The target is a NUMOD4 domain-containing protein from a Flavobacteriales bacterium.

Target sequence: MHDQQFPLYRCSANGLNWYRIASFAEFTEVQRVGNRYILHRIKAETYPEKVRIMELVGLEHGSSECSRMEYENALSKSA

Starting antibody Fv: VH: QVQLQQPGAELVKPGTSMKLSCKASGYTSTFYNMHWVKQRPGQGLEWIGMIHPLFDVKKYNENFKSKATLTVDKSSSTAYMQFSSLTSEDSAVYYCVRIDMYGLNIDYYNVYWGQGTTLTVSS VL: DIVLTQSPASLAVSLGQRATISCRASESVLYRGSNFMHWYQQKPGQPPKLLIFRGSNLQSGIPVRFSGSGSRTDFTLTINPVEADDVATYYCHQQYSIPFTFGSGTKLEIK

In silico complex, binder last:
């Protein structure tokens, strides 16, 4: 909790996922599959999902910072 | 290679407080999930709790919240479990365990156990 | 809390035969196609040793005569053929939900 300012925006290494991290307990993910953009809303009730949030906050496994605008652009394509 | 070093044995009197140590070496990951496990003689395994030192996130088994406090000294790469007011029921082997489990790469899983500290609480 | 029920509590098997150990979870441990259930071997005076992770994956350095199967709530550890070195207590362990829990153990002995 210390030193973290939410929301945080993250992008996957392969460029097919955009994340908005609302807290250590929840985030949204926009996933590109072909020409489709799929929105996932995640509440971290399980331990593996809590680990996933920490990895995204920590920029692990090639995930990177991306802008709010990049996330919102991807999100607009999921509707 | 990650290695966890624990003292082999500790003998203490009832009613005292003490701190068990677990010194880690060989870090190869940015996530340091340290877990603690209790095993009474001839009995099964109980998960006590965990600490993630990067984010100072602590989680406890409800049965141990009033008994144990988990801390990490990052400068010495040492995890600690501190007991409040020991009783004979605290006599057990205590393991520290590092668990490297990824959520973004679900195929990765590694576990490293300390050799355990045998704690004897006896008058 | 997820309760893990192991059976049998003890098992005596002749050398060269098959041993099977069951673990049933009170709730599914399946997360994104992977089961967060693990199997450990423990010998007296030693820490637990990981055999199988996430239901069916053989840990590096563990003989292929150990295998894990099952999904969601029902899991099996199979040792085939049983060797003398396999005398130990075996535990299932879930890391799907806090608090993490262990089965009560199955002691394997040679007939």
């Amino acid at each position: 909790m210390h030193d973290q300012q939410f929301p945080l925006y993250r992008c996957s290494a392969n460029g097919l996922n955009w994340y908005r991290i609302a807290s250590f307990a929840e985030f949204t993910e926009v996933q590109r599959v072909g020409n489709r953009y799929i929105l996932h809303r995640i509440k971290a009730e399980t331990y593996p999902e809590k680990v996933r949030i920490m990895e995204l906050v920590g920029l692990e496994h090639g995930s990177s910072e991306c802008s709010r605008m990049e996330y919102e652009n991807a999100l607009s394509k999921s509707a | 290679q990650v290695q966890l070093q624990q003292p082999g044995a500790e003998l203490v009197k009832p009613g005292t407080s003490m701190k068990l140590s677990c010194k880690a070496s060989g870090y190869t990951s940015t996530f340091y999930n340290m877990h603690w496990v209790k095993q009474r003689p001839g009995q099964g395994l109980e998960w006590i709790g965990m600490i993630h030192p990067l984010f100072d996130v602590k989680k406890y088994n409800e049965n141990f919240k009033s008994k144990a406090t988990l801390t990490v000294d990052k400068s010495s790469s040492t995890a600690y479990m501190q007991f409040s007011s020991l009783t004979s029921e605290d006599s057990a082997v205590y393991y520290c365990v590092r668990i490297d489990m990824y959520g973004l790469n679900i195929d990765y899983y590694n576990v490293y156990w300390g050799q355990g500290t045998t704690l004897t609480v006896s008058s | 809390d997820i309760v893990l029920t192991q059976s049998p509590a003890s098992l005596a098997v002749s050398l060269g035969q098959r041993a099977t150990i069951s673990c049933r979870a009170s709730e599914s441990v399946l997360y994104r196609g992977s089961n967060f259930m693990h199997w450990y071997q423990q010998k007296p005076g030693q820490p637990p040793k990981l055999l199988i992770f996430r239901g069916s994956n053989l840990q590096s350095g563990i003989p292929v005569r150990f295998s894990g199967s099952g999904s969601r709530t029902d899991f099996t550890l199979t040792i085939n053929p049983v060797e003398a070195d396999d005398v130990a207590t075996y535990y299932c362990h879930q890391q799907y939900s806090i608090p993490f829990t262990f089965g009560s153990g199955t002691k394997l002995e040679i007939k």

All structures and binding outcomes here are model predictions, so experiments might tell a different story.

## Design 1

I'd call H:M101R + L:F36M + L:Y96T a big predicted loser against the starting design, our first reference. H: and L: mark the binder's heavy and light chains, each numbered sequentially, and unprefixed residues are the target's.

In the reference, H:Met101 rests against Tyr47 and Pro48, L:Phe36 against Pro48, and L:Tyr96 against Thr46. The variant has no reliable pose, but I suspect this largely nonpolar patch accommodates arginine's charge poorly.

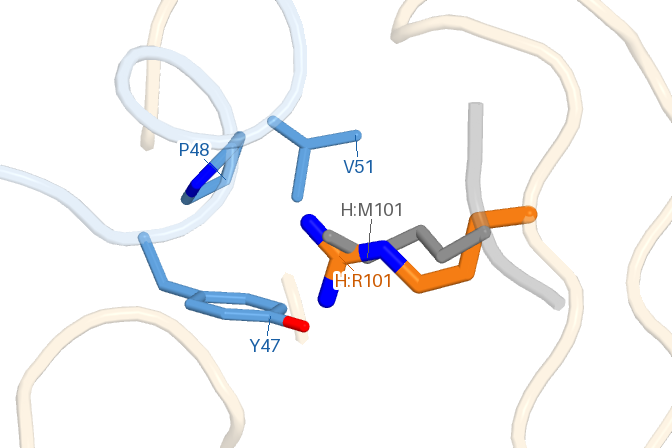
H:M101R overlaid on the reference pose near Tyr47 and Pro48, with the old side chain gray, the new orange and target residues blue. Throughout, dashed lines are the polar contacts of just the one model drawn; the text goes by what most predictions agree on, which may be fewer bonds.

## Design 2

After H:D56G + H:G103D + L:Y31G, we expect a large loss in affinity. The reference's H:Gly103 backbone hydrogen-bonds to Glu55, and L:Tyr31 covers Pro48 and Glu49. The new pose is uncertain, though aspartate could repel Glu55, and glycine has nothing to replace the tyrosine ring.

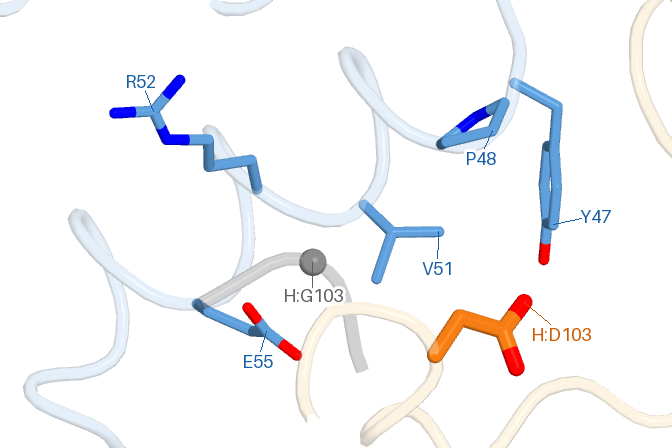
H:G103D overlaid on the reference pose near Arg52 and Glu55.

## Design 3

Against the reference, H:F31L + H:G103N + H:L104R is predicted to lose heavily on binding. H:Leu104 originally nestles among Arg52, Glu55, Leu56 and His61. Arginine might fit badly there or repel Arg52, but no dependable pose confirms either idea.

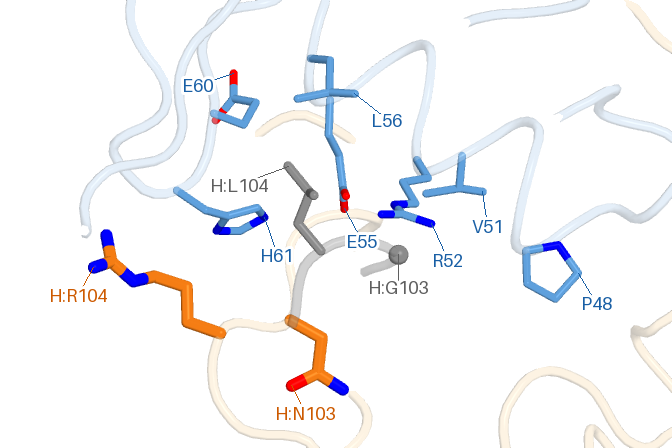
H:L104R + H:G103N overlaid on the reference pose near Arg52, Glu55 and His61.

## Design 4

The H:F55G + H:G103S + L:R32N variant is modelled to engage the target less strongly than the reference. Glycine removes the ring that meets Phe24, Met54 and Val57. That may outweigh any relief of repulsion between L:Arg32 and Arg52, although the new contacts are unclear.

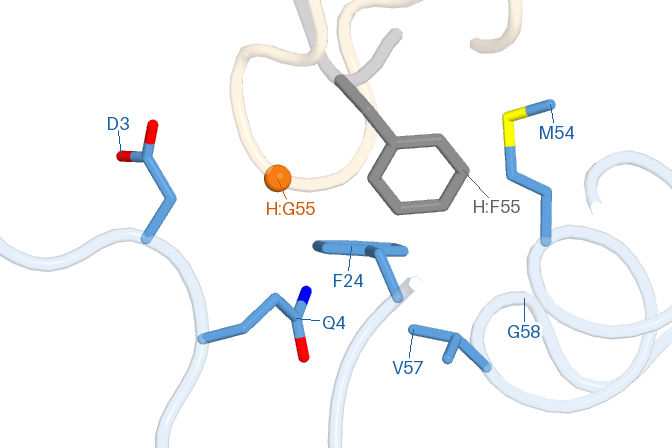
H:F55G beside Phe24, Met54 and Val57.

## Design 5

Consider L:Y31R + L:R32Q + L:F36L, which sharply worsens predicted binding. Two aromatic rings that touch Pro48 disappear together. Proline packs well against such rings, so their joint loss is a plausible cause, but the variant cannot be placed with confidence.

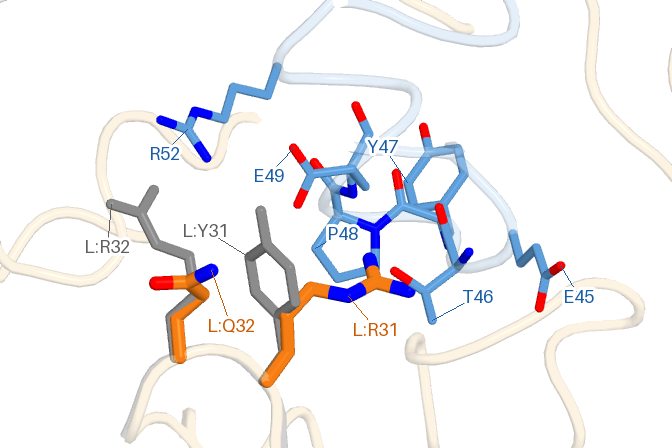
L:Y31R + L:R32Q overlaid on the reference pose near Pro48, Glu49 and Arg52.

## Design 6

I'd call L:R32L + L:Y96F + L:I98V a loser for predicted binding. The positive charge near Arg52 goes, and L:Phe96 keeps the Thr46 contact and backbone bond to Tyr47 while adding Pro48. However, L:Val98 loses isoleucine's contact with Tyr47, so the shorter side chain may be the cost.

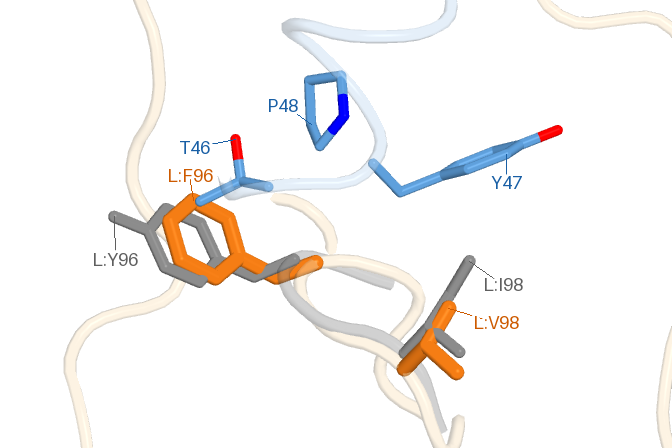
L:Y96F + L:I98V beside Thr46, Tyr47 and Pro48.

## Design 7

After H:Y102E + L:Y31F + L:F36Y, computed affinity falls far below the reference. The light-chain swaps remove one hydroxyl and add another around Pro48, while glutamate replaces a ring lying against His61. An acid near Glu55 may be unwelcome, but without a trustworthy pose I can't assign blame.

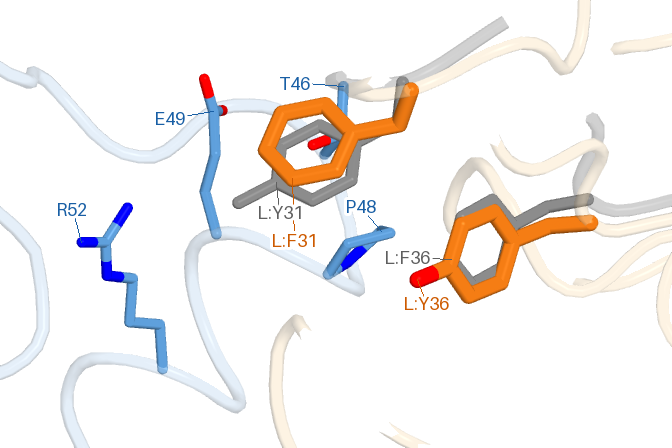
L:Y31F + L:F36Y beside Pro48 and Glu49.

## Design 8

Against the reference, H:F31S + H:G103D + H:L104N loses badly on modelled binding. H:Phe31 only grazes Glu60, so I suspect the other swaps, which put an acid by Glu55 and make a well-packed leucine polar. The resulting pose is unresolved.

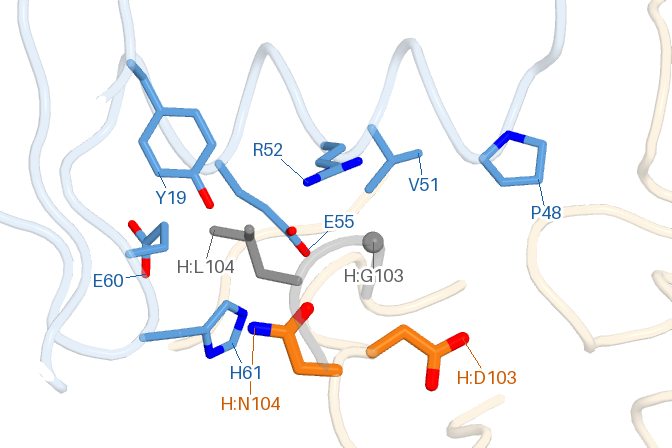
H:L104N + H:G103D overlaid on the reference pose near Arg52, Glu55 and His61.

## Design 9

The H:F31W + H:F55M + H:D56S variant is predicted to bind less strongly than the reference. Yet H:Trp31 reaches Met54, H:Met55 still meets Phe24, Met54 and Val57, and L:Tyr31 gains a hydrogen bond to Arg52. These contacts don't explain the loss.

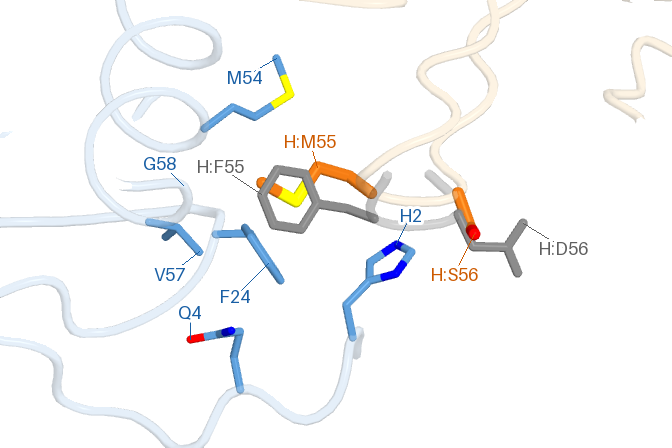
H:F55M + H:D56S beside Phe24, Met54 and Val57.

## Design 10

Consider H:L104Y + L:Y31P + L:F36L, which greatly weakens predicted binding. Two rings again leave Pro48, proline may distort the light-chain loop, and tyrosine may crowd leucine's place between Arg52 and His61. With no firm pose, these remain guesses.

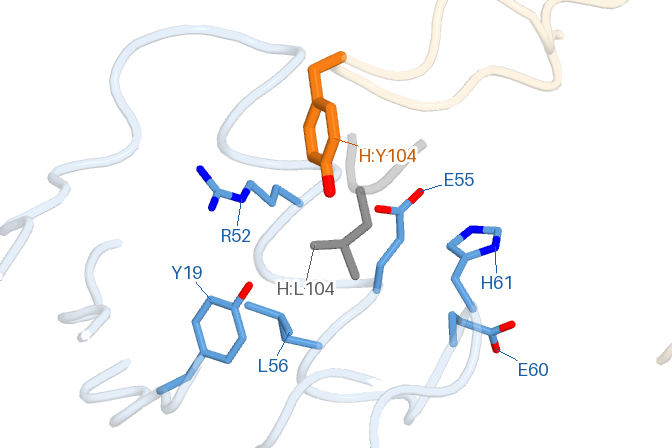
H:L104Y overlaid on the reference pose near Arg52, Leu56 and His61.

## Design 11

I'd call H:L54K + H:F55L + L:Q95A a predicted winner for binding. H:Leu54 has no lasting contact, whereas lysine hydrogen-bonds to the Gly58 backbone. That residue ends a helix, where carbonyls are often free to accept a bond.

H:Leu55 trades Phe24 for Gly58 while keeping Met54 and Val57, and H:Met50 picks up Met54. L:Ala95, like the glutamine, only brushes Tyr47 and Pro48. The heavy-chain swaps look more influential, though neither is tested alone. All three carry forward into the new reference.

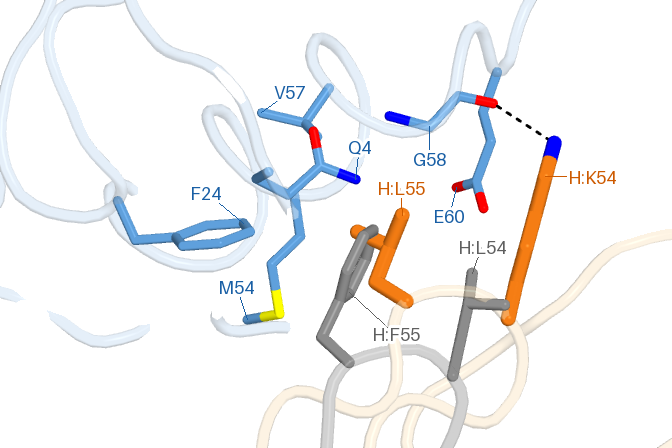
H:F55L + H:L54K beside Met54, Val57 and Gly58.

## Design 12

After H:N33Y + H:V57T + L:Y31W, we expect a steep drop in affinity from that reference. H:Tyr33 exchanges asparagine's hydrogen bond to Tyr47 for packing against Tyr47, Val51 and Met54, and L:Trp31 adds a bond to Glu49. Meanwhile, H:Thr57 and H:Met50 lose Met54, and H:Lys54 releases Gly58. The added bulk may displace the neighbouring heavy-chain loop.

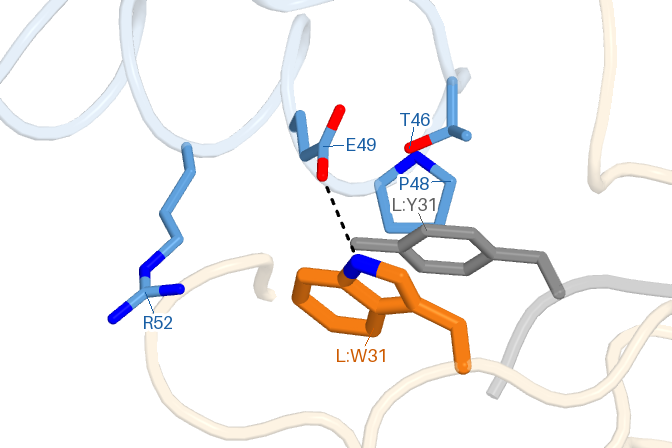
L:Y31W beside Pro48 and Glu49.

## Design 13

Against the reference, L:F36L + L:S97L + L:I98L wins on predicted binding. L:Leu97 lies against Thr46, where serine only skims Tyr47. L:Leu98 reaches both Tyr47 and Lys50, while the reference's isoleucine meets just Lys50. L:Leu36 keeps Pro48, joined by H:Ile106, although H:Met50 loses Tyr47.

I infer a better nonpolar fit around this stretch. Notice that L:F36L also appears in two losing designs, so its company matters. These three swaps join the reference.

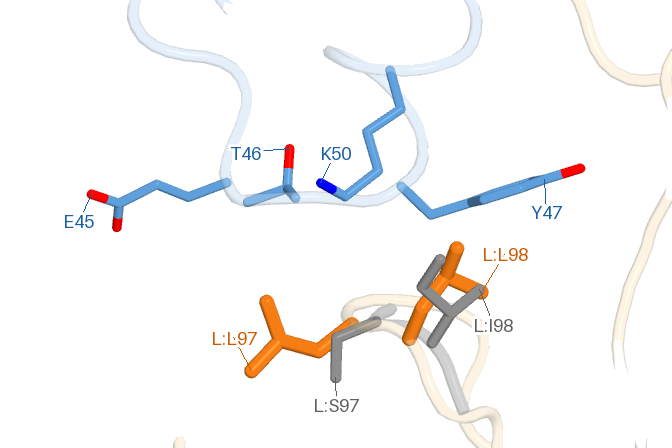
L:I98L + L:S97L beside Thr46, Tyr47 and Lys50.

## Design 14

The H:D56W + H:Y102T + H:G103L variant is computed to bind about as strongly as the updated reference. H:Trp56 finds His2, H:Thr102 keeps His61 and hydrogen-bonds to Glu55, and H:Leu103 touches Pro48. But both backbone bonds to Glu55, from H:Gly103 and H:Leu104, vanish, as does H:Ile106's contact with Pro48. Gains and losses may cancel, and the reference stays.

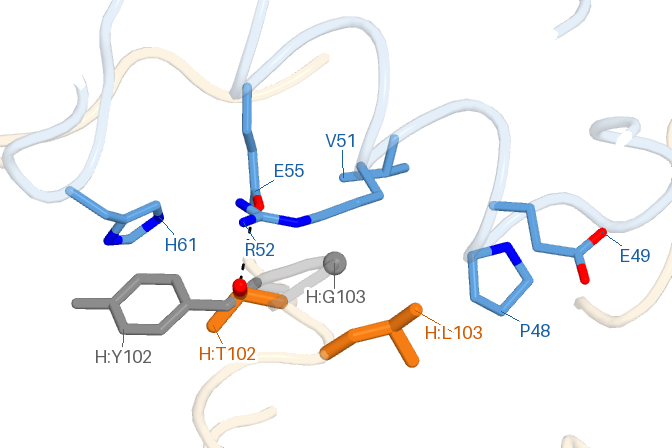
H:G103L + H:Y102T beside Pro48, Glu55 and His61.

## Design 15

Consider H:F31V + H:N33T + L:Y96K, which weakens modelled binding. Each swapped position keeps its partners among Glu60, Tyr47 and Thr46. Elsewhere, L:Tyr31 gains a hydrogen bond to Glu49 and H:Leu104 loses its backbone bond to Glu55. The previous tie shares both changes, so the contacts leave this decline unexplained.

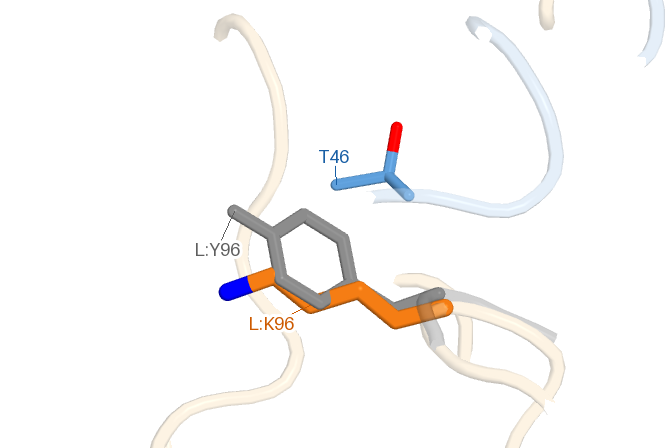
L:Y96K beside Thr46.

## Design 16

I'd call H:F31Y + H:G103L + L:Y96F a predicted loser for binding. The aromatic swaps preserve their contacts, and H:Leu103 meets Pro48 and Arg52. However, H:Leu104 leaves Arg52, H:Ile106 leaves Pro48, and both backbone bonds to Glu55 break. Unlike Design 14, this one has no H:Thr102 to bond with Glu55, which might account for the difference.

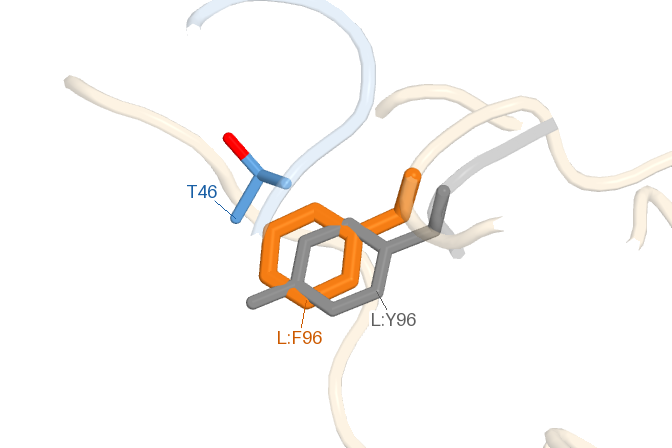
L:Y96F beside Thr46.

## Design 17

After H:H52N + H:D107L + H:N110L, we expect roughly the same affinity as the reference. H:Asn52 retains histidine's contact with Met54, and the other two positions have no stable target contact before or after. H:Phe31 adds Met54 and Glu55, and H:Asp56 bonds to the Met1 backbone, without evident benefit. The reference stands.

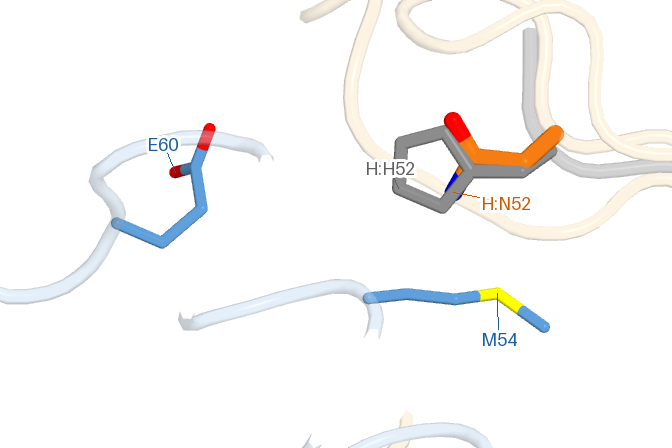
H:H52N beside Met54 and Glu60.

## What the target wants

The best design is Design 13, which carries H:L54K + H:F55L + L:F36L + L:Q95A + L:S97L + L:I98L and is predicted to bind far better than the start.

Final sequence: VH: QVQLQQPGAELVKPGTSMKLSCKASGYTSTFYNMHWVKQRPGQGLEWIGMIHPKLDVKKYNENFKSKATLTVDKSSSTAYMQFSSLTSEDSAVYYCVRIDMYGLNIDYYNVYWGQGTTLTVSS VL: DIVLTQSPASLAVSLGQRATISCRASESVLYRGSNLMHWYQQKPGQPPKLLIFRGSNLQSGIPVRFSGSGSRTDFTLTINPVEADDVATYYCHQAYLLPFTFGSGTKLEIK

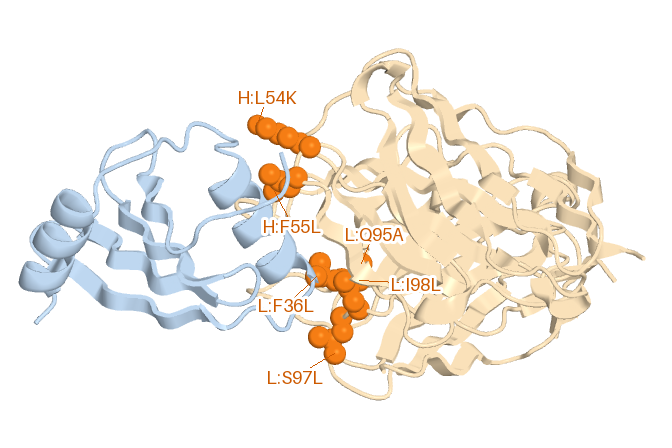
The final complex, with the target pale blue, the binder pale orange and side chains changed from the start as orange spheres.

The predictions favor a largely nonpolar cradle for Thr46, Tyr47 and Pro48. It combines aromatic L:Tyr31, L:Tyr96 and L:Phe100 with aliphatic L:Leu36, L:Leu97, L:Leu98, H:Met101 and H:Ile106. Polar H:Asn33 and H:His35 supply hydrogen bonds to Tyr47.

Along the helix, they favor hydrophobic cover for Met54 from H:Met50, H:Leu55 and H:Val57, with a long donor, H:Lys54, reaching Gly58. Glu55 seems to need hydrogen-bond partners, provided here by the backbones of H:Gly103 and H:Leu104.

They disfavor designs that replace H:Leu104 or L:Tyr31, put charges at H:101 through H:103, enlarge H:Asn33, or trim H:55 to glycine or L:98 to valine. Because every swap comes with two others, these preferences are inferences from combinations.